The binder covers a patch of glycine-rich strands on an ATP-binding protein from Nocardiopsaceae. Glycines leave backbone open to approach, and the surrounding loops add methionine, proline, tyrosine and arginine side chains.

The target, possibly one domain of the full protein: MVHEVGAQEKISYGRNDRFAGGPVGGGSFWTDDDGQPVAKIGGPREWRPTPMIDVRVGDVFSVGGQAWRVTDIVDADSPSAYLLATRIS

The starting design, a 69-residue minibinder: SRYRPNFIFNLPDASPEEVDRLKKIAERALLDAGVESMTEDQRFEFAKRVAVENGYKAEDVDELYVEEI

The binder's first strand lays N6 and I8 against target G27 and G25, its first helix meets target Y13 and P79, and its second strand reaches target K40 and M52. All structures and outcomes here are computed, not measured.

## Round 1: K23→E

K23→E, in the first helix, is a large predicted loss. The lysine rests against target Y13 and hydrogen-bonds to the backbone of target G27, whereas the variant has no reliable pose. Glutamate cannot donate that bond, and its charge may be unwelcome near backbone carbonyls.

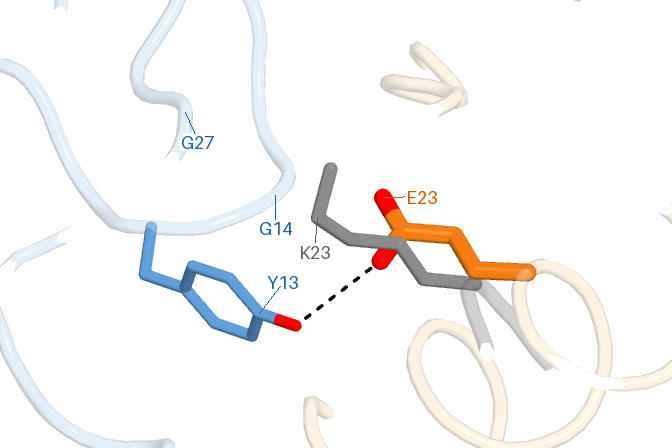
K23→E with target Y13, G14 and G27, showing the old side chain in gray, the new in orange and the target's in blue. These views use one predicted model apiece and draw its polar contacts as dashes; the description keeps to bonds found in a majority of the models.

## Round 2: A26→L and E40→D

With A26→L in the first helix and E40→D in the second, computed binding goes up, and the pair enters the running best. Position 26 makes no lasting target contact either way, and the shorter D40 gives up a salt bridge to target R48. Elsewhere, binder I8 gains target G26 and M52 while leaving G14, and binder K23 eases away from target Y13. The contacts do not clearly explain the gain, and neither substitution can be credited alone.

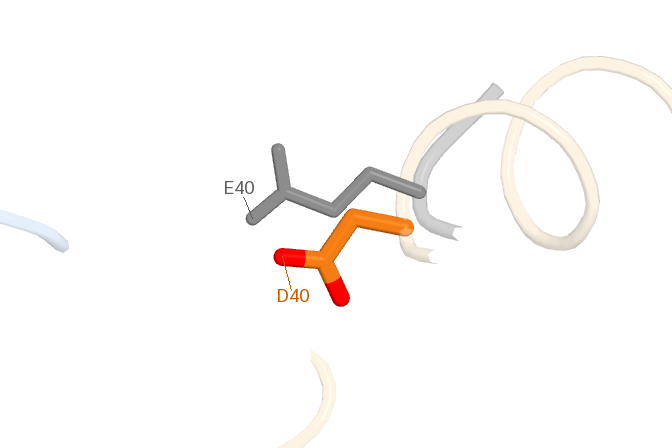
E40→D, with the old binder laid onto the new pose.

## Round 3: I8→L

I8→L, in the first strand, is far inferior by the score. Isoleucine lies against target R15, G25, G26 and M52; leucine exchanges R15 for target G42. The two are equal in size and similarly hydrophobic, so where the side chain branches probably matters on this surface.

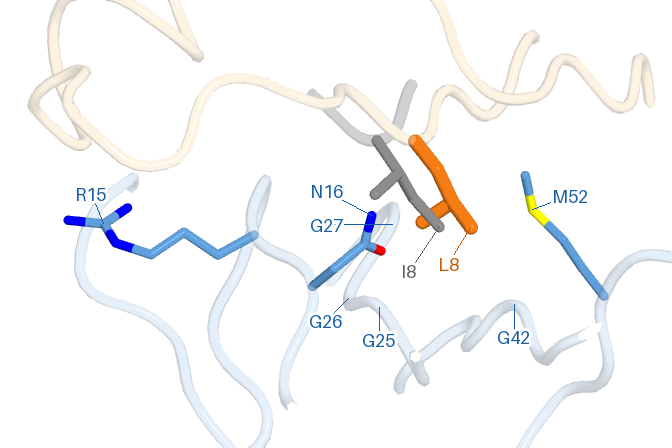
I8→L with target R15, G25, G26, G42 and M52.

## Round 4: N6→D

N6→D, on the same strand, is predicted to destabilize the complex. Aspartate keeps the hydrogen bond to target S28 and the contacts with target G27 and M52. It loses target K40 despite their opposite charges, suggesting that a neutral amide sits more comfortably here than a carboxylate.

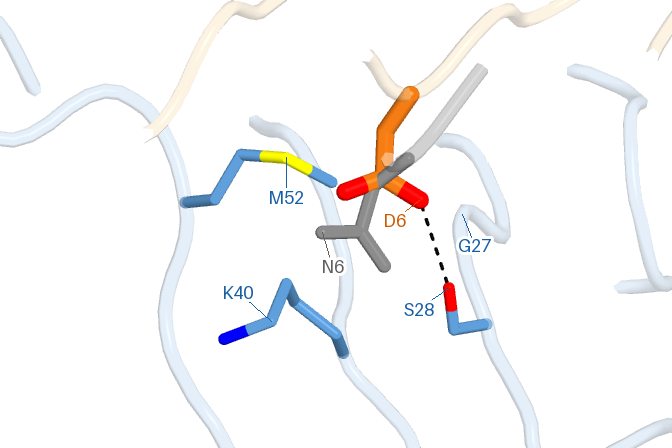
N6→D with target G27, S28, K40 and M52.

## Round 5: D20→N

With D20→N in the first helix, the design is much less likely to bind, by the model. Aspartate hydrogen-bonds to target Y13 and touches target P79, while asparagine holds neither. Their shapes nearly match, so the charged group's strength as a hydrogen-bond acceptor may be what counts.

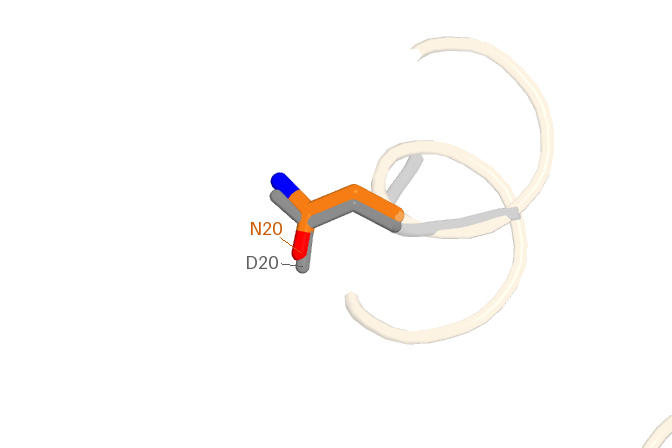
D20→N, with the old binder laid onto the new pose.

## Round 6: I8→E

I8→E sends computed binding sharply down. Isoleucine's fit against target R15, G25, G26 and M52 gives way to an uncertain placement of the whole binder. Stripping water from a carboxylate here probably costs more than the nearby arginine can repay.

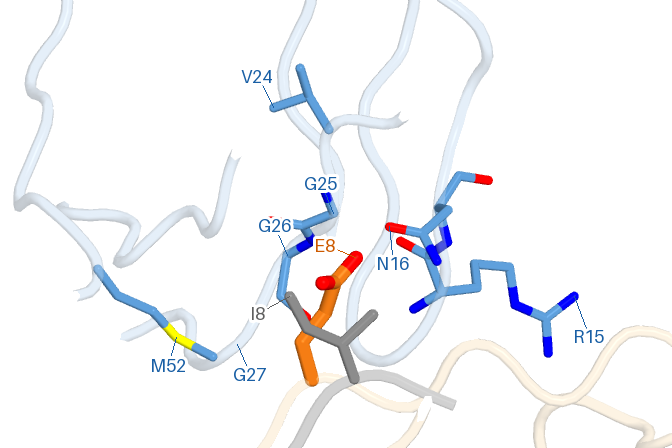
I8→E laid onto the earlier pose, with target R15, G25, G26 and M52.

## Round 7: N6→H and E67→Y

N6→H and E67→Y, one on each strand, together give a predicted loss. Histidine bonds to the backbone of target G27 in place of target S28. Tyrosine leans on target K40 and M52 but cannot keep glutamate's salt bridge to that lysine. The rings apparently fail to repay the lost polar pairings, though either substitution could be responsible.

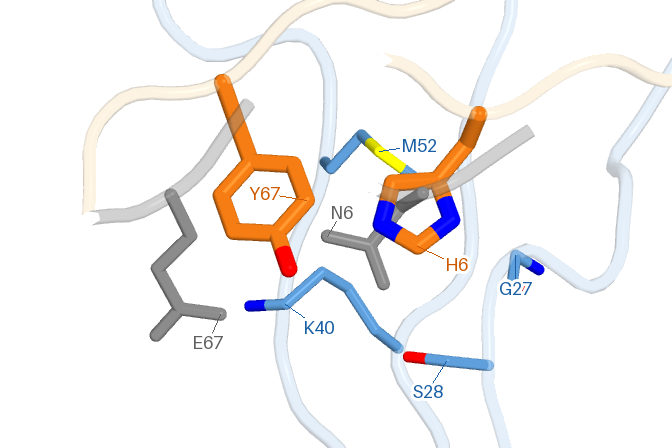
N6→H and E67→Y with target G27, S28, K40 and M52.

## Round 8: F9→D and K23→T

Combining first-strand F9→D with first-helix K23→T is predicted to destabilize the complex severely. In the running best, F9 forms a backbone-to-backbone hydrogen bond with target G14, and K23 only grazes target Y13. The variant cannot be placed with confidence. Aspartate's weak preference for strands may contribute, but this round cannot separate the two effects.

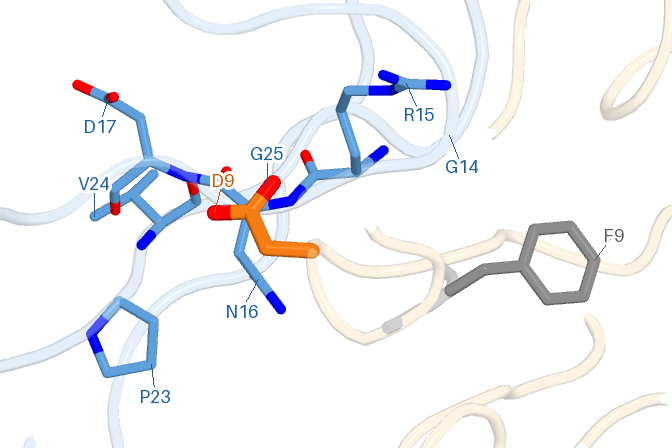
F9→D laid onto the earlier pose, with target G14, R15, N16 and G25.

## Round 9: E63→H

E63→H, in the second strand, makes the design more likely to bind, by the model, and is carried forward. Both side chains touch target M52, so no new partner explains the gain. A largely neutral ring may simply suit the nonpolar methionine better than a carboxylate does.

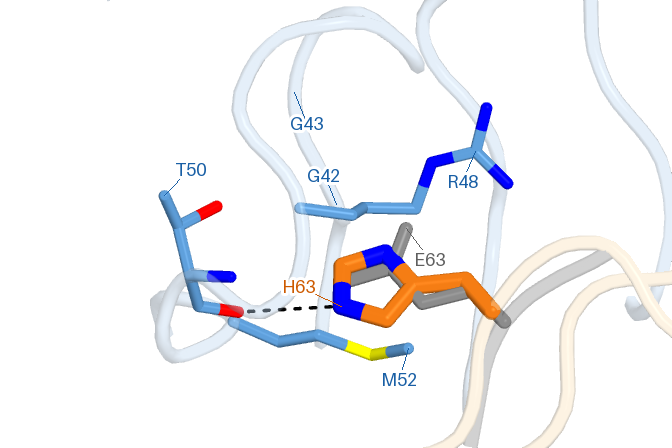
E63→H with target G42, G43, R48, T50 and M52.

## Round 10: P16→D

P16→D, at the start of the first helix, brings a large predicted loss. Proline sits against target P79, and with aspartate no dependable pose emerges. The meeting of two small nonpolar rings plausibly anchors this end of the helix.

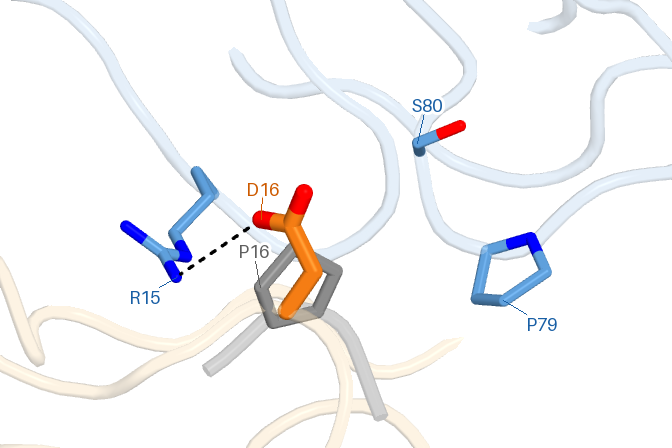
P16→D with target R15, P79 and S80.

## Round 11: I8→F and Y65→D

The pair I8→F and Y65→D is far inferior by the score. Beforehand, I8 covers target R15, G25, G26, G42 and M52, and second-strand Y65 covers target P51 and M52; afterward the binder's position is unresolved. Phenylalanine may be too bulky so near the target backbone, and aspartate removes an aromatic surface. Either could contribute.

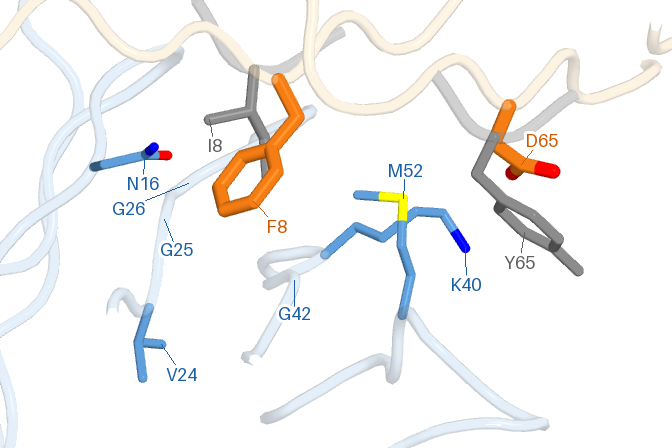
I8→F and Y65→D with target G25, G26, K40, G42 and M52.

## Round 12: F9→D

With F9→D alone, computed binding goes down steeply. No convincing pose replaces the one held by F9's backbone bond to target G14, so this substitution is damaging even without K23→T. Since that bond uses no side-chain atoms, the ring probably helps indirectly, by supporting the strand or the binder's fold.

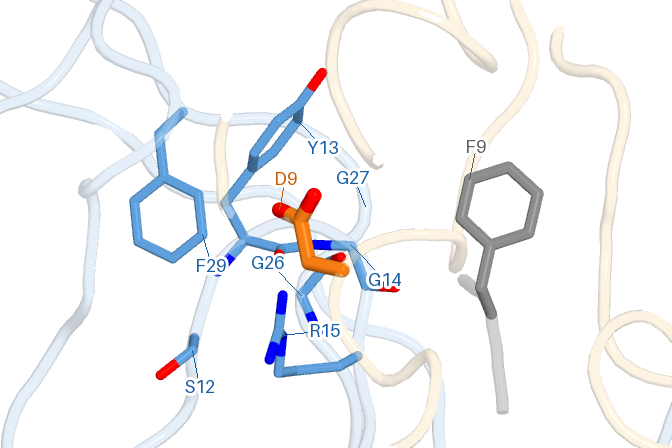
F9→D laid onto the earlier pose, with target Y13, G14, R15 and G26.

## Round 13: F9→W and D62→S

F9→W with second-strand D62→S leaves the design far less likely to bind, by the model. The original residues hydrogen-bond to target G14 and N16, respectively, and the variant finds no trustworthy docking. Tryptophan may crowd the strand, or serine may fall short of aspartate's partner; the cause is not isolated.

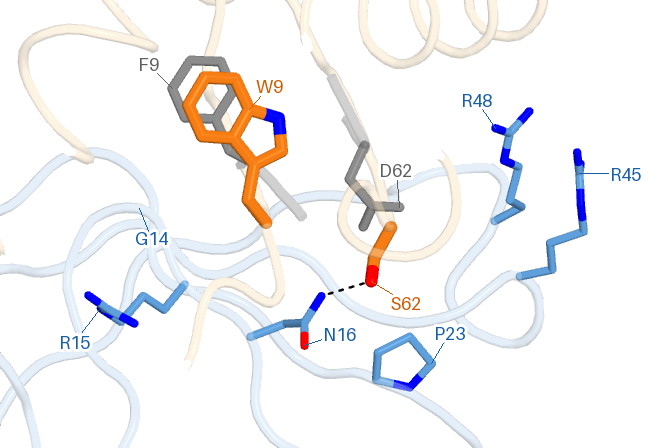
F9→W and D62→S with target G14, R15, N16 and P23.

## Round 14: P5→F

P5→F, in the first strand, is predicted to stabilize the complex and joins the running best. Proline has no persistent target contact, and phenylalanine merely brushes target G27 and S28, but binder R4 now settles against S28. Removing proline's backbone constraint may let the strand lie closer, which could matter more than the new ring.

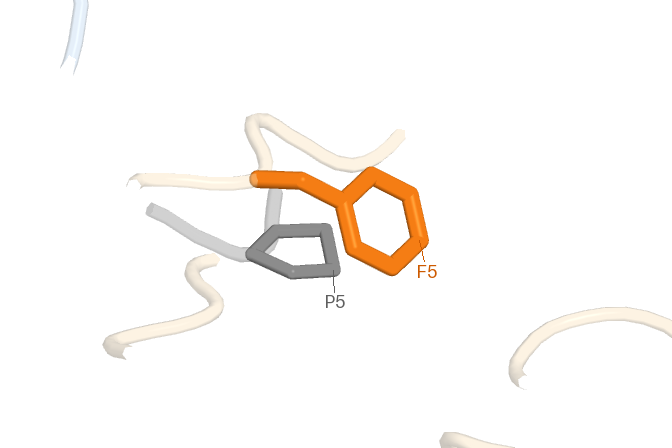
A close view of P5→F.

## Round 15: D62→N

D62→N is inferior by the score. In the running best, D62 now forms a salt bridge with target R15, whereas neutral asparagine only skims target N16. Binder L11 gains a backbone bond to target G14, apparently too little to offset the lost charge pair.

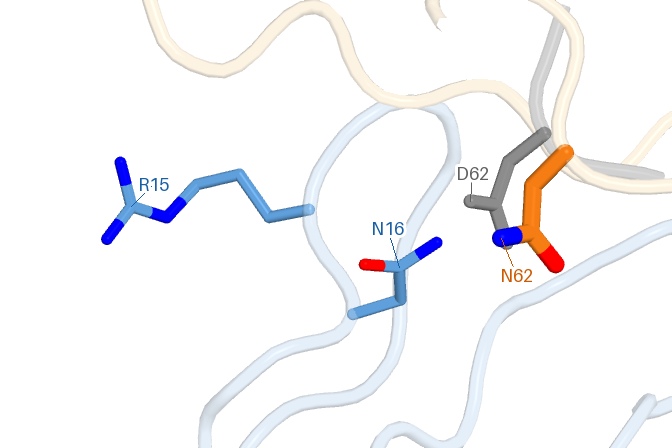
D62→N with target R15 and N16.

## Round 16: H63→F and Y65→K

H63→F and Y65→K, both in the second strand, produce a large predicted loss. Phenylalanine keeps target M52 and adds target P51, while lysine keeps P51 but loses tyrosine's contact with M52. These modest shifts hardly explain the size of the drop. Repulsion between the new lysine and target K40 is possible, but the phenylalanine cannot be cleared.

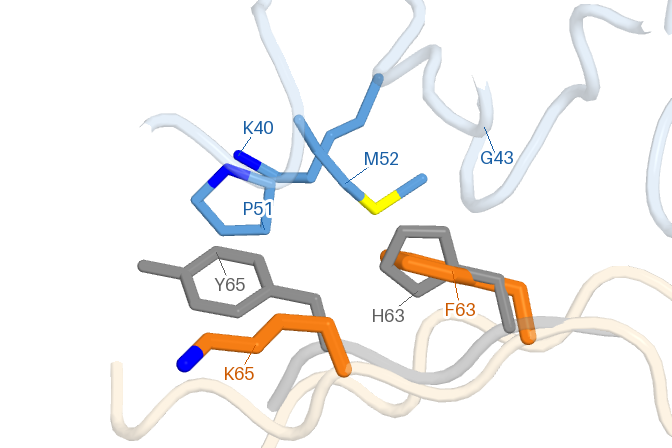
H63→F and Y65→K with target K40, G43, P51 and M52.

## Round 17: H63→S and Y65→D

H63→S with Y65→D leaves computed binding about level, and the running best stays as it is. Serine scarcely reaches target M52, while aspartate keeps M52 and loses target P51. Neither ring seems essential, although the substitutions may offset each other. This points tentatively to I8→F as the trouble in round 11.

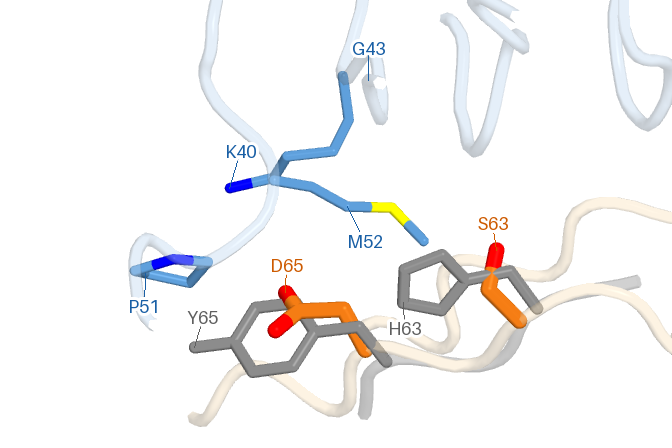
H63→S and Y65→D with target K40, G43, P51 and M52.

## What the predictions favor

The overall best comes from round 14, carries P5→F, A26→L, E40→D and E63→H, and is far superior to the start by the score, with a confidently modelled interface.

Its sequence: SRYRFNFIFNLPDASPEEVDRLKKILERALLDAGVESMTDDQRFEFAKRVAVENGYKAEDVDHLYVEEI

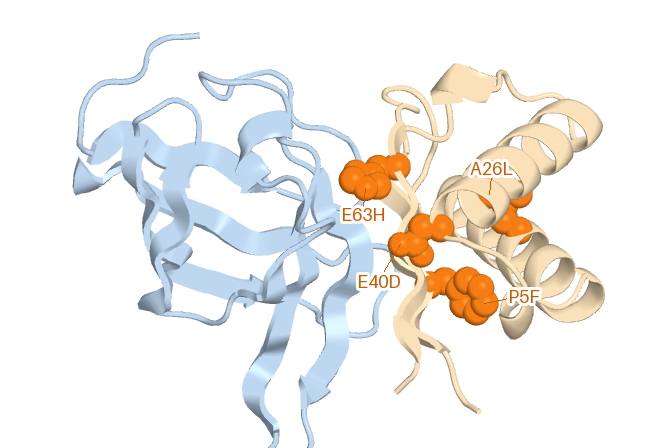
The final complex, with the target in pale blue, the binder in pale orange and side chains that differ from the start as orange spheres.

The predictions favor a first strand fitted closely to the target's glycines. It takes a neutral amide at binder position 6 to bond with target S28, isoleucine at 8 against target G25, G42 and M52, and phenylalanine at 9, whose backbone pairs with target R15 in the final design. Phenylalanine is preferred to proline at 5, with binder R4 lying against target S28 and W30.

In the first helix, they favor proline at 16 and aspartate at 20 beside target P79, and lysine over glutamate at 23. In the second strand, binder D62 and E67 supply acids for target R15 and K40. Binder H63 and Y65 cover target M52, and some change is tolerated there.

The changes to avoid, by these predictions, are acids at binder positions 6, 8, 9, 16 and 23, neutral amides in place of D20 or D62, and reshaping I8, even to leucine.